# Substitutions in a minibinder against a DUF4440 domain-containing protein

The target is a DUF4440 domain-containing protein from Mycobacteriales.

Target sequence: MRRVSSREHAPSSARPTAGISDADTATTVEIEALFRTLESALEAKDAAAFDQPFTEDVVFVTPAGAIFRGWDELHGYHRKRLGDGPDARAHFELLSLRLLTPEHAVVTVEQTLHTAEFSVANRGTWVLLERNKKWWACSVHNTNIAGSVEA

Starting minibinder sequence: MSEELSKQEILDRVSQALNSPDSDAEEIAEKLREILENNSSEAQRIIRAFLYYYGDNADELLELIEEE

This is the structural model for those sequences.
Amino acid sequence: MRRVSSREHAPSSARPTAGISDADTATTVEIEALFRTLESALEAKDAAAFDQPFTEDVVFVTPAGAIFRGWDELHGYHRKRLGDGPDARAHFELLSLRLLTPEHAVVTVEQTLHTAEFSVANRGTWVLLERNKKWWACSVHNTNIAGSVEA
Amino acid sequence: MSEELSKQEILDRVSQALNSPDSDAEEIAEKLREILENNSSEAQRIIRAFLYYYGDNADELLELIEEE
């Protein structure tokens, strides 16, 4: 007989959940607004605005695997990418959002980027922290989605 | 009429070149030059745009492409 559910028998050391609670509507709206700001900054080619929500000690891994440590390194990279790249639009879709503590969130994000010539997508894990009623990104790890390049 | 690649064919070949696991920047640049040899300024524009948004070393690759 096939098991109906393997979760019906909890062992004495039951597997924990990572989240402490679902994010409420206000928190979800605030985190969504962070990503809407990134979209607007990218379209405007405004690296200062794009980089504003990253912490001083951010660690950022690009979709191609380069790593930048600290706000200054990341900002240098974004100034060049946005300054030298063609016009583009980005959309960030939040695939999941989990609060690890009231002040720490892990978000899975799909970023789709459109230029006049093509679109391409990546997925990333974003670690956010809340400080003084503002959400900041302190760690980002992205990866390109194979086969997502579309003319 | 030249044997120009379509936009999708250009993007596929550029993506394939950038994802080559054993290629260094010079080998990638050689593949990109081959795409450019038989294609219009459209191919050059597409490759430049793609390198800045898909990869991390656009300046190095663009410089290497111009060396030859």

Every structure and outcome here comes from computational prediction, with nothing measured in a laboratory.

1. The first round makes I46D/A49E in the starting binder, and predicted affinity falls. Both positions lie in the binder's third helix, where I46 rests against target E117 and A49 against target P86. The variant has no reliably modelled binding position, so its contacts are unknown. A carboxylate at 46 could plausibly repel E117, but its effect cannot be separated from that of the larger, charged residue at 49. The starting design remains the template, the best design so far, on which the next round is built.

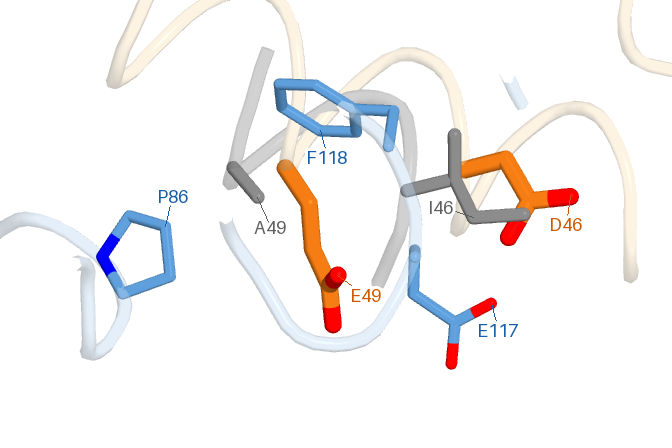
Binder substitutions I46D/A49E near target P86, E117 and F118, with old side chains in gray, new ones in orange and target residues in blue. Only one of the repeated predictions is pictured each time, with dashes for its possible hydrogen bonds; the text goes by what most predictions agree on, which may be fewer bonds.

2. The L11E/Y52H variant is a poorer predicted binder. In the template, L11 of the first helix makes nonpolar contact with target F118, V149 and A151, while Y52 of the third helix lies against target D84 and G85. Again the model cannot place the variant with confidence. Putting a charge into the hydrophobic cluster around position 11 is a likely cost, although the histidine may contribute. Neither substitution is kept.

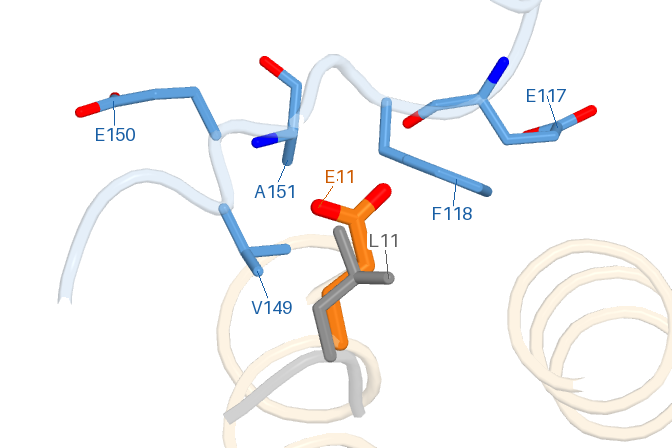
L11E, with the variant laid onto the template's pose, near target E117, F118, V149 and A151.

3. With A49D/Y53I, predicted affinity rises sharply. Binder Y53, in the third helix, had reached across target R81, G85, P86, A88, L113 and T115, hydrogen bonding to the backbone of P86. Isoleucine gives up that bond and the side-chain contacts with R81, G85 and A88, but keeps P86, L113, T115 and its own backbone bond to R81, and adds F118. Binder D49 still touches P86 and also reaches F118. A compact, branched hydrocarbon may fit this largely nonpolar patch better than a long phenol, though the gain belongs to the pair. This variant becomes the template.

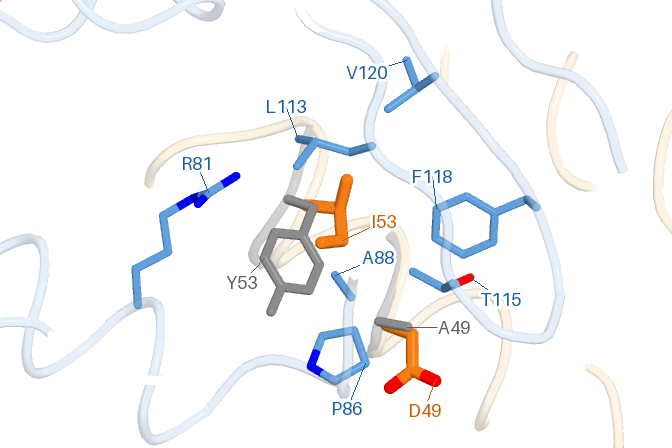
A49D/Y53I among target R81, P86, L113, T115 and F118.

4. I53S/Y54F comes out far behind in the prediction. Serine at binder position 53 retains the backbone bond to target R81 and a contact with F118, but loses P86, L113 and T115. Next door, F54 meets target V120 and N144 just as the tyrosine did. The contacts therefore point to serine being too small and polar to cover the patch, although a cost from removing the tyrosine hydroxyl is not excluded. The template stands.

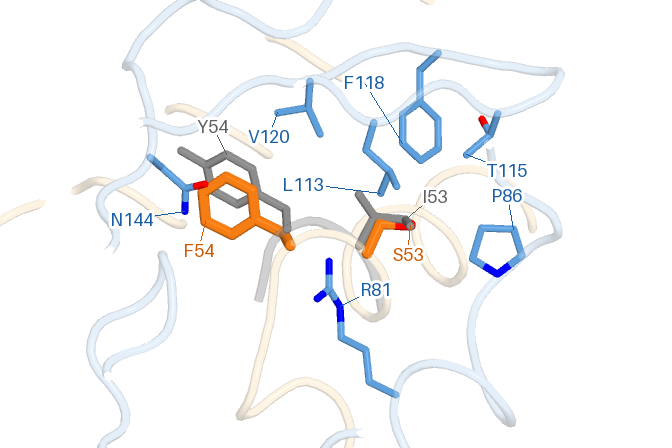
I53S/Y54F with target P86, L113, T115, F118, V120 and N144.

5. M1S/Y52R leaves predicted affinity essentially unchanged. The binder's first residue makes no lasting contact with the target in either form. R52 lies along target D84 and G85 as tyrosine did, without forming a salt bridge to the aspartate. Elsewhere, binder G55 gains a backbone hydrogen bond to target R81 and binder I53 loses touch with target L113. Position 52 seems able to accept quite different long side chains. The substitutions are not carried forward.

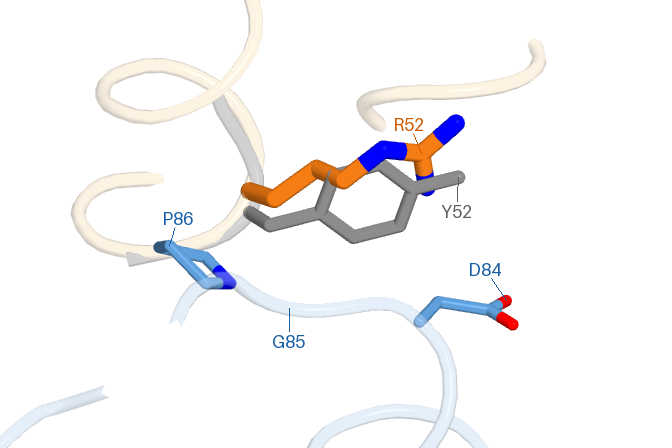
Y52R beside target D84, G85 and P86.

6. The Q8D/Y54H variant is expected to be a much weaker binder. Q8, in the binder's first helix, hydrogen bonds to the backbone of V149 and A151 at the end of the target chain. Aspartate is shorter and cannot donate such bonds, and it only grazes A151. H54 forms a hydrogen bond to target N144 but no longer covers V120. Either loss could matter, and a new backbone bond from binder G55 to target R81 does not make up for them. The template is retained.

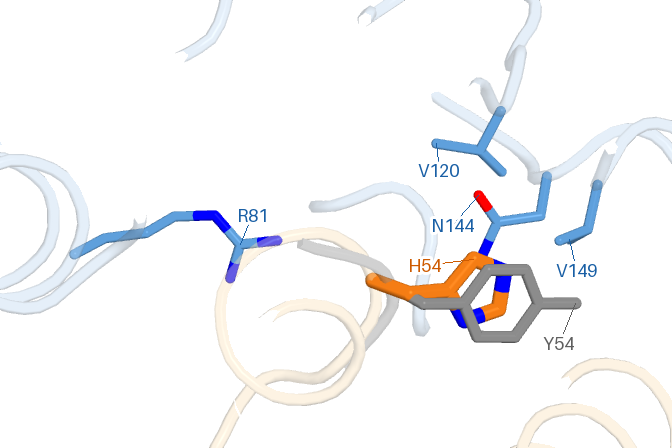
Y54H with target R81, V120, N144 and V149.

7. D12N/N38A/R45K/Y52F comes out about level with the template in the prediction. Binder position 12 only brushes target V149 before and after, and position 38, in the second helix, stays clear of the target. K45 loses the salt bridge that R45 made with target E117, which suggests that this pairing is dispensable. F52 keeps the contacts with target D84 and G85 and shows a backbone bond to R81, so the hydroxyl appears unnecessary here. None of these is adopted in this round.

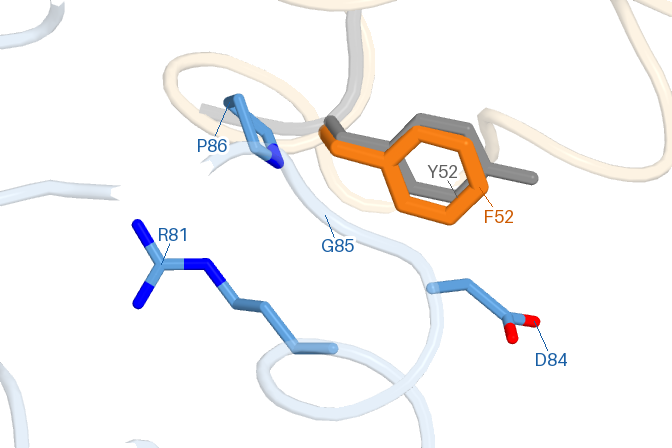
Y52F near target R81, D84, G85 and P86.

8. Predicted affinity is far lower for L11R/F50A/I53L/D59K. The binder shifts on the target. R11 gains a salt bridge to target E117 but leaves V149, as does the shortened side chain at 50. L53 moves away from target R81 and P86 toward S119 and V120, and K59, in the fourth helix, loses the salt bridge that aspartate made with target K80. Binder Q8 also loses its bonds to the target's tail. New contacts from binder V14, S15 and L18 do not compensate. With so much rearranged, no single substitution can be blamed, and all are discarded.

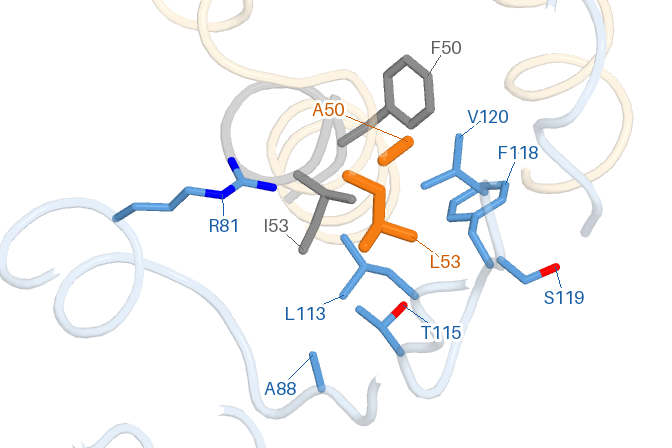
F50A/I53L among target R81, L113, T115, F118, S119 and V120.

9. Q8W/D59Q gives a poorer predicted binder. Tryptophan at binder position 8 still hydrogen bonds to the backbone of target V149, but the bond and contact with A151 disappear. Neutral Q59 removes a like-charge approach to target D84, along with the salt bridge to K80. The result suggests that the original glutamine, the original aspartate or both are useful, and the template keeps them.

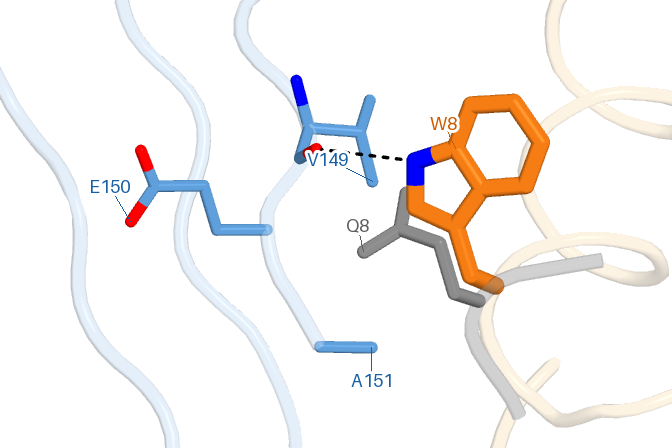
Q8W beside target V149, E150 and A151.

10. With S15F/R48M, predicted affinity falls steeply. Binder S15, in the first helix, scarcely reaches target V149, whereas phenylalanine lies against N144, A146 and V149. Methionine at 48, in the third helix, cannot replace the arginine's hydrogen bond to the backbone of target D84. Binder Y54 gains a bond to N144, while I53 loses L113. The lost arginine bond may be responsible, or the bulky ring may disturb the seating of the binder. The added contact is no benefit overall, and the template is unchanged.

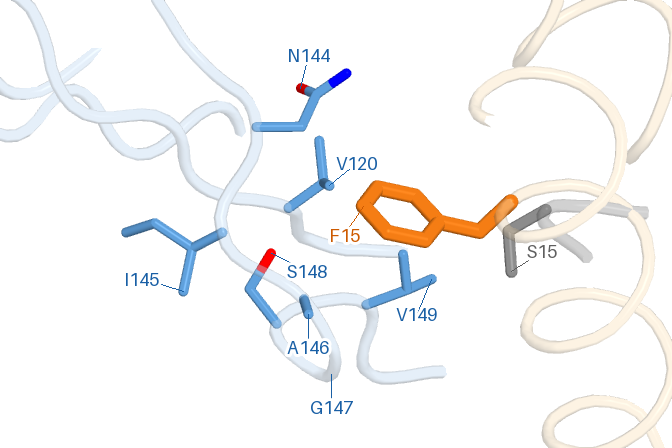
S15F against target N144, A146, G147 and V149.

11. The K7Y/Q8L variant comes out behind in the prediction. K7, in the binder's first helix, forms a salt bridge with target E117 and touches A151, and tyrosine does neither. L8 lies against target V149, E150 and A151 but cannot hydrogen bond to their backbone. Binder D49 also ends up near the like charge of E117. Trading polar pairings for nonpolar contact appears to suit this end of the interface poorly, and the pair is dropped.

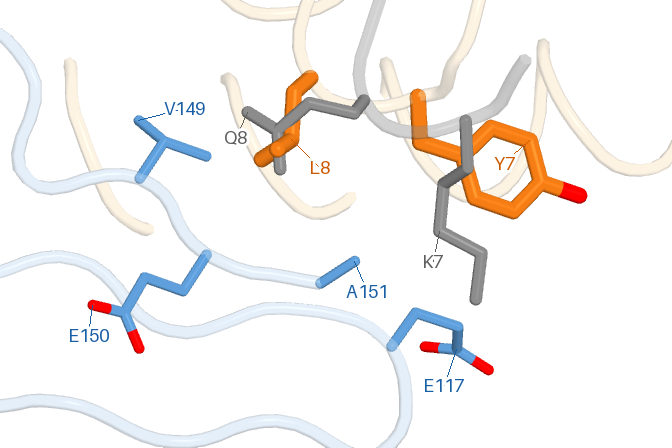
K7Y/Q8L with target E117, V149, E150 and A151.

12. R48K/I53Y is expected to bind much more weakly. The restored tyrosine recovers its contacts with target G85 and A88 and its bond to the backbone of P86, but both it and binder D49 lose target F118. This fits the idea that engaging F118 matters in round 3. However, K48 also loses the bond to the backbone of target D84, as methionine did in round 10, so both substitutions remain suspect. The template keeps R48 and I53.

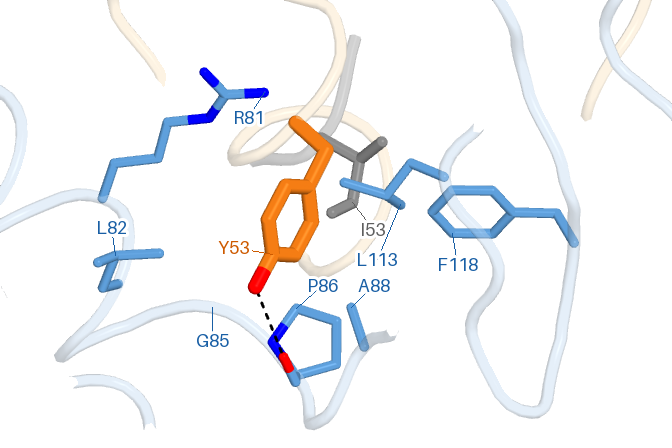
I53Y among target R81, G85, P86, A88, L113 and F118.

13. Predicted affinity drops a long way with L11E/D56Q. Binder E11 abandons target F118, V149 and A151 and sits near the like charge of E117, while Q8 loses its bonds to the tail. D56, in the loop after the binder's third helix, had hydrogen bonded to target T62, Y77 and the backbone of A66. The longer glutamine merely touches A64. The backbone of binder G55 takes over bonds to T62 and Y77, evidently without rescuing the design. A hydrophobic cluster and a polar network are disrupted together, and neither substitution is kept.

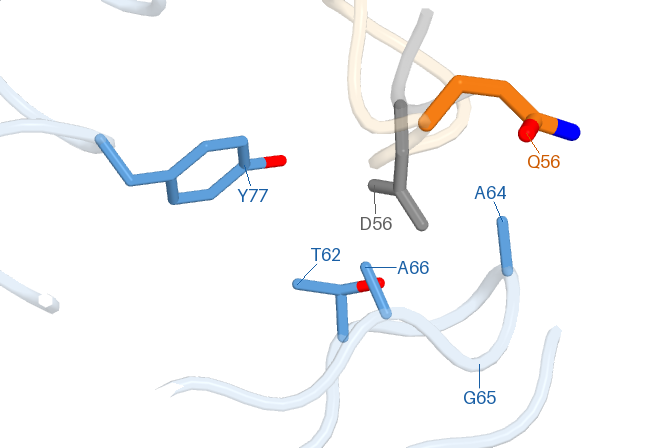
D56Q near target T62, A64, A66 and Y77.

14. The S23L/Q44P variant is a better predicted binder. Position 23 lies in a binder loop and position 44 early in the third helix, and neither makes persistent contact with the target before or after. The contacts do not explain the gain. An indirect effect on the binder's shape or rigidity is possible, since proline restricts the backbone, but this is conjecture. Both substitutions enter the template.

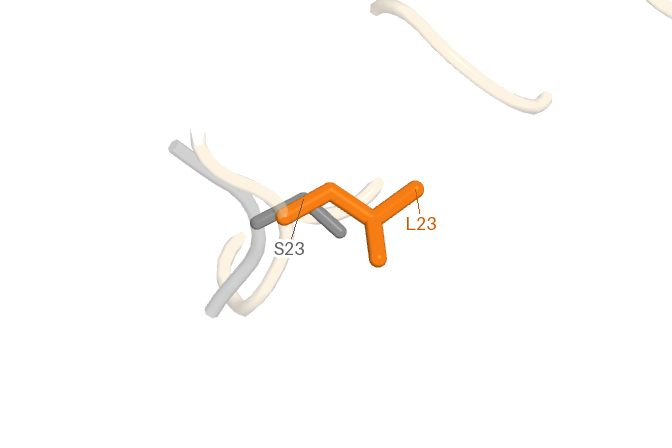
S23L, with no target residue close enough to be drawn.

15. With S15E/I46L/Y52F/G55S, predicted affinity is higher. Binder E15 hydrogen bonds to the backbone of target G147, which serine did not. L46 preserves the contact with target E117, F52 preserves those with R81, D84 and G85, and S55, like glycine, only skims A64 and R81. Binder K7 loses a bond to the backbone of E117, and both K7 and L11 lose contact with A151. The new bond from E15 is the most visible candidate for the gain, especially as Y52F was part of a neutral set in round 7, but it is not tested alone. The whole set is carried forward.

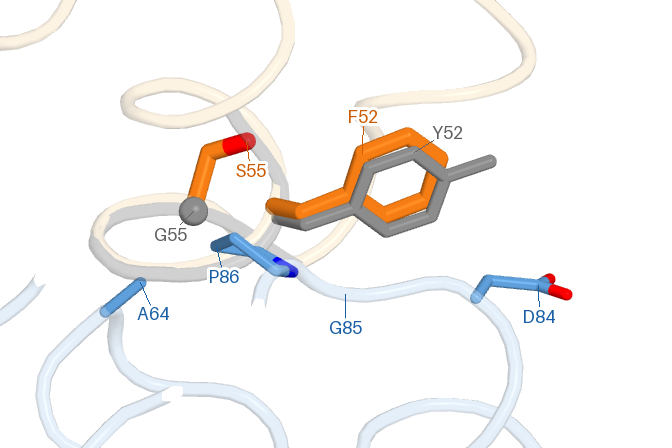
Y52F/G55S near target A64, D84, G85 and P86.

16. S6T/I10V makes no appreciable difference to predicted affinity. Position 6 precedes the binder's first helix and position 10 lies within it. Both substitutions are conservative, and neither the old nor the new side chains engage the target consistently. The template is left as it is.

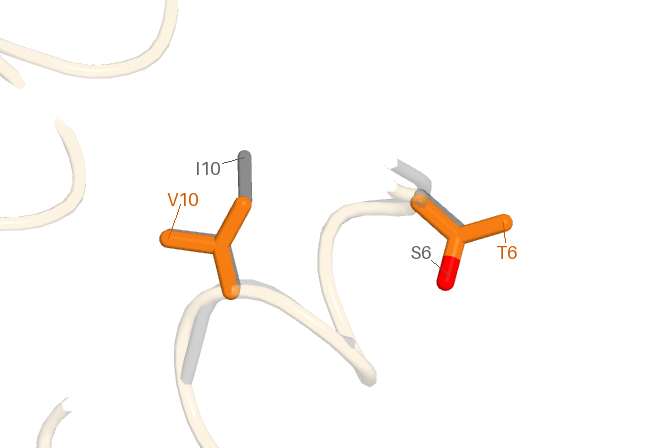
S6T/I10V, with no target residue near enough to be shown.

The best design is the template from round 15, which carries S15E/S23L/Q44P/I46L/A49D/Y52F/Y53I/G55S. It is a far better predicted binder than the starting design, and its interface is modelled with confidence.

Final minibinder sequence: MSEELSKQEILDRVEQALNSPDLDAEEIAEKLREILENNSSEAPRLIRDFLFIYSDNADELLELIEEE

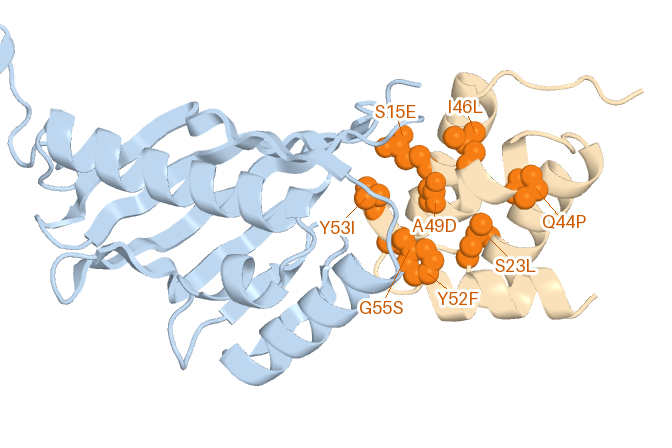
The final complex, with the target in pale blue, the binder in pale orange and the side chains that differ from the start as orange spheres.

The predictions favor a hydrophobic center bordered by well-placed polar groups, with the caution that every round changes several residues together. At the center, they favor isoleucine at binder position 53 against target P86, T115 and F118, with the short D49 alongside. Binder L11 and F50 cover target F118 and V149, and the large ring of Y54 covers V120 and N144.

Around this center, the favored side chains often bond to the target's backbone: binder Q8 to V149 and A151, E15 to G147, and R48 to D84. A short carboxylate at binder position 56 serves target T62, A66 and Y77, while binder K7 and D59 pair with target E117 and K80. Position 52 accepts tyrosine, phenylalanine or arginine, and 46 accepts isoleucine or leucine. The leucine at 23 and proline at 44 are favored as a pair, for reasons the interface does not reveal.

The predictions argue against a charge at binder position 11, an acid at 46 next to target E117, and small or polar replacements in the hydrophobic center. They also disfavor variants that give up the hydrogen bonds of Q8, R48 or D56, even when new contacts appear elsewhere.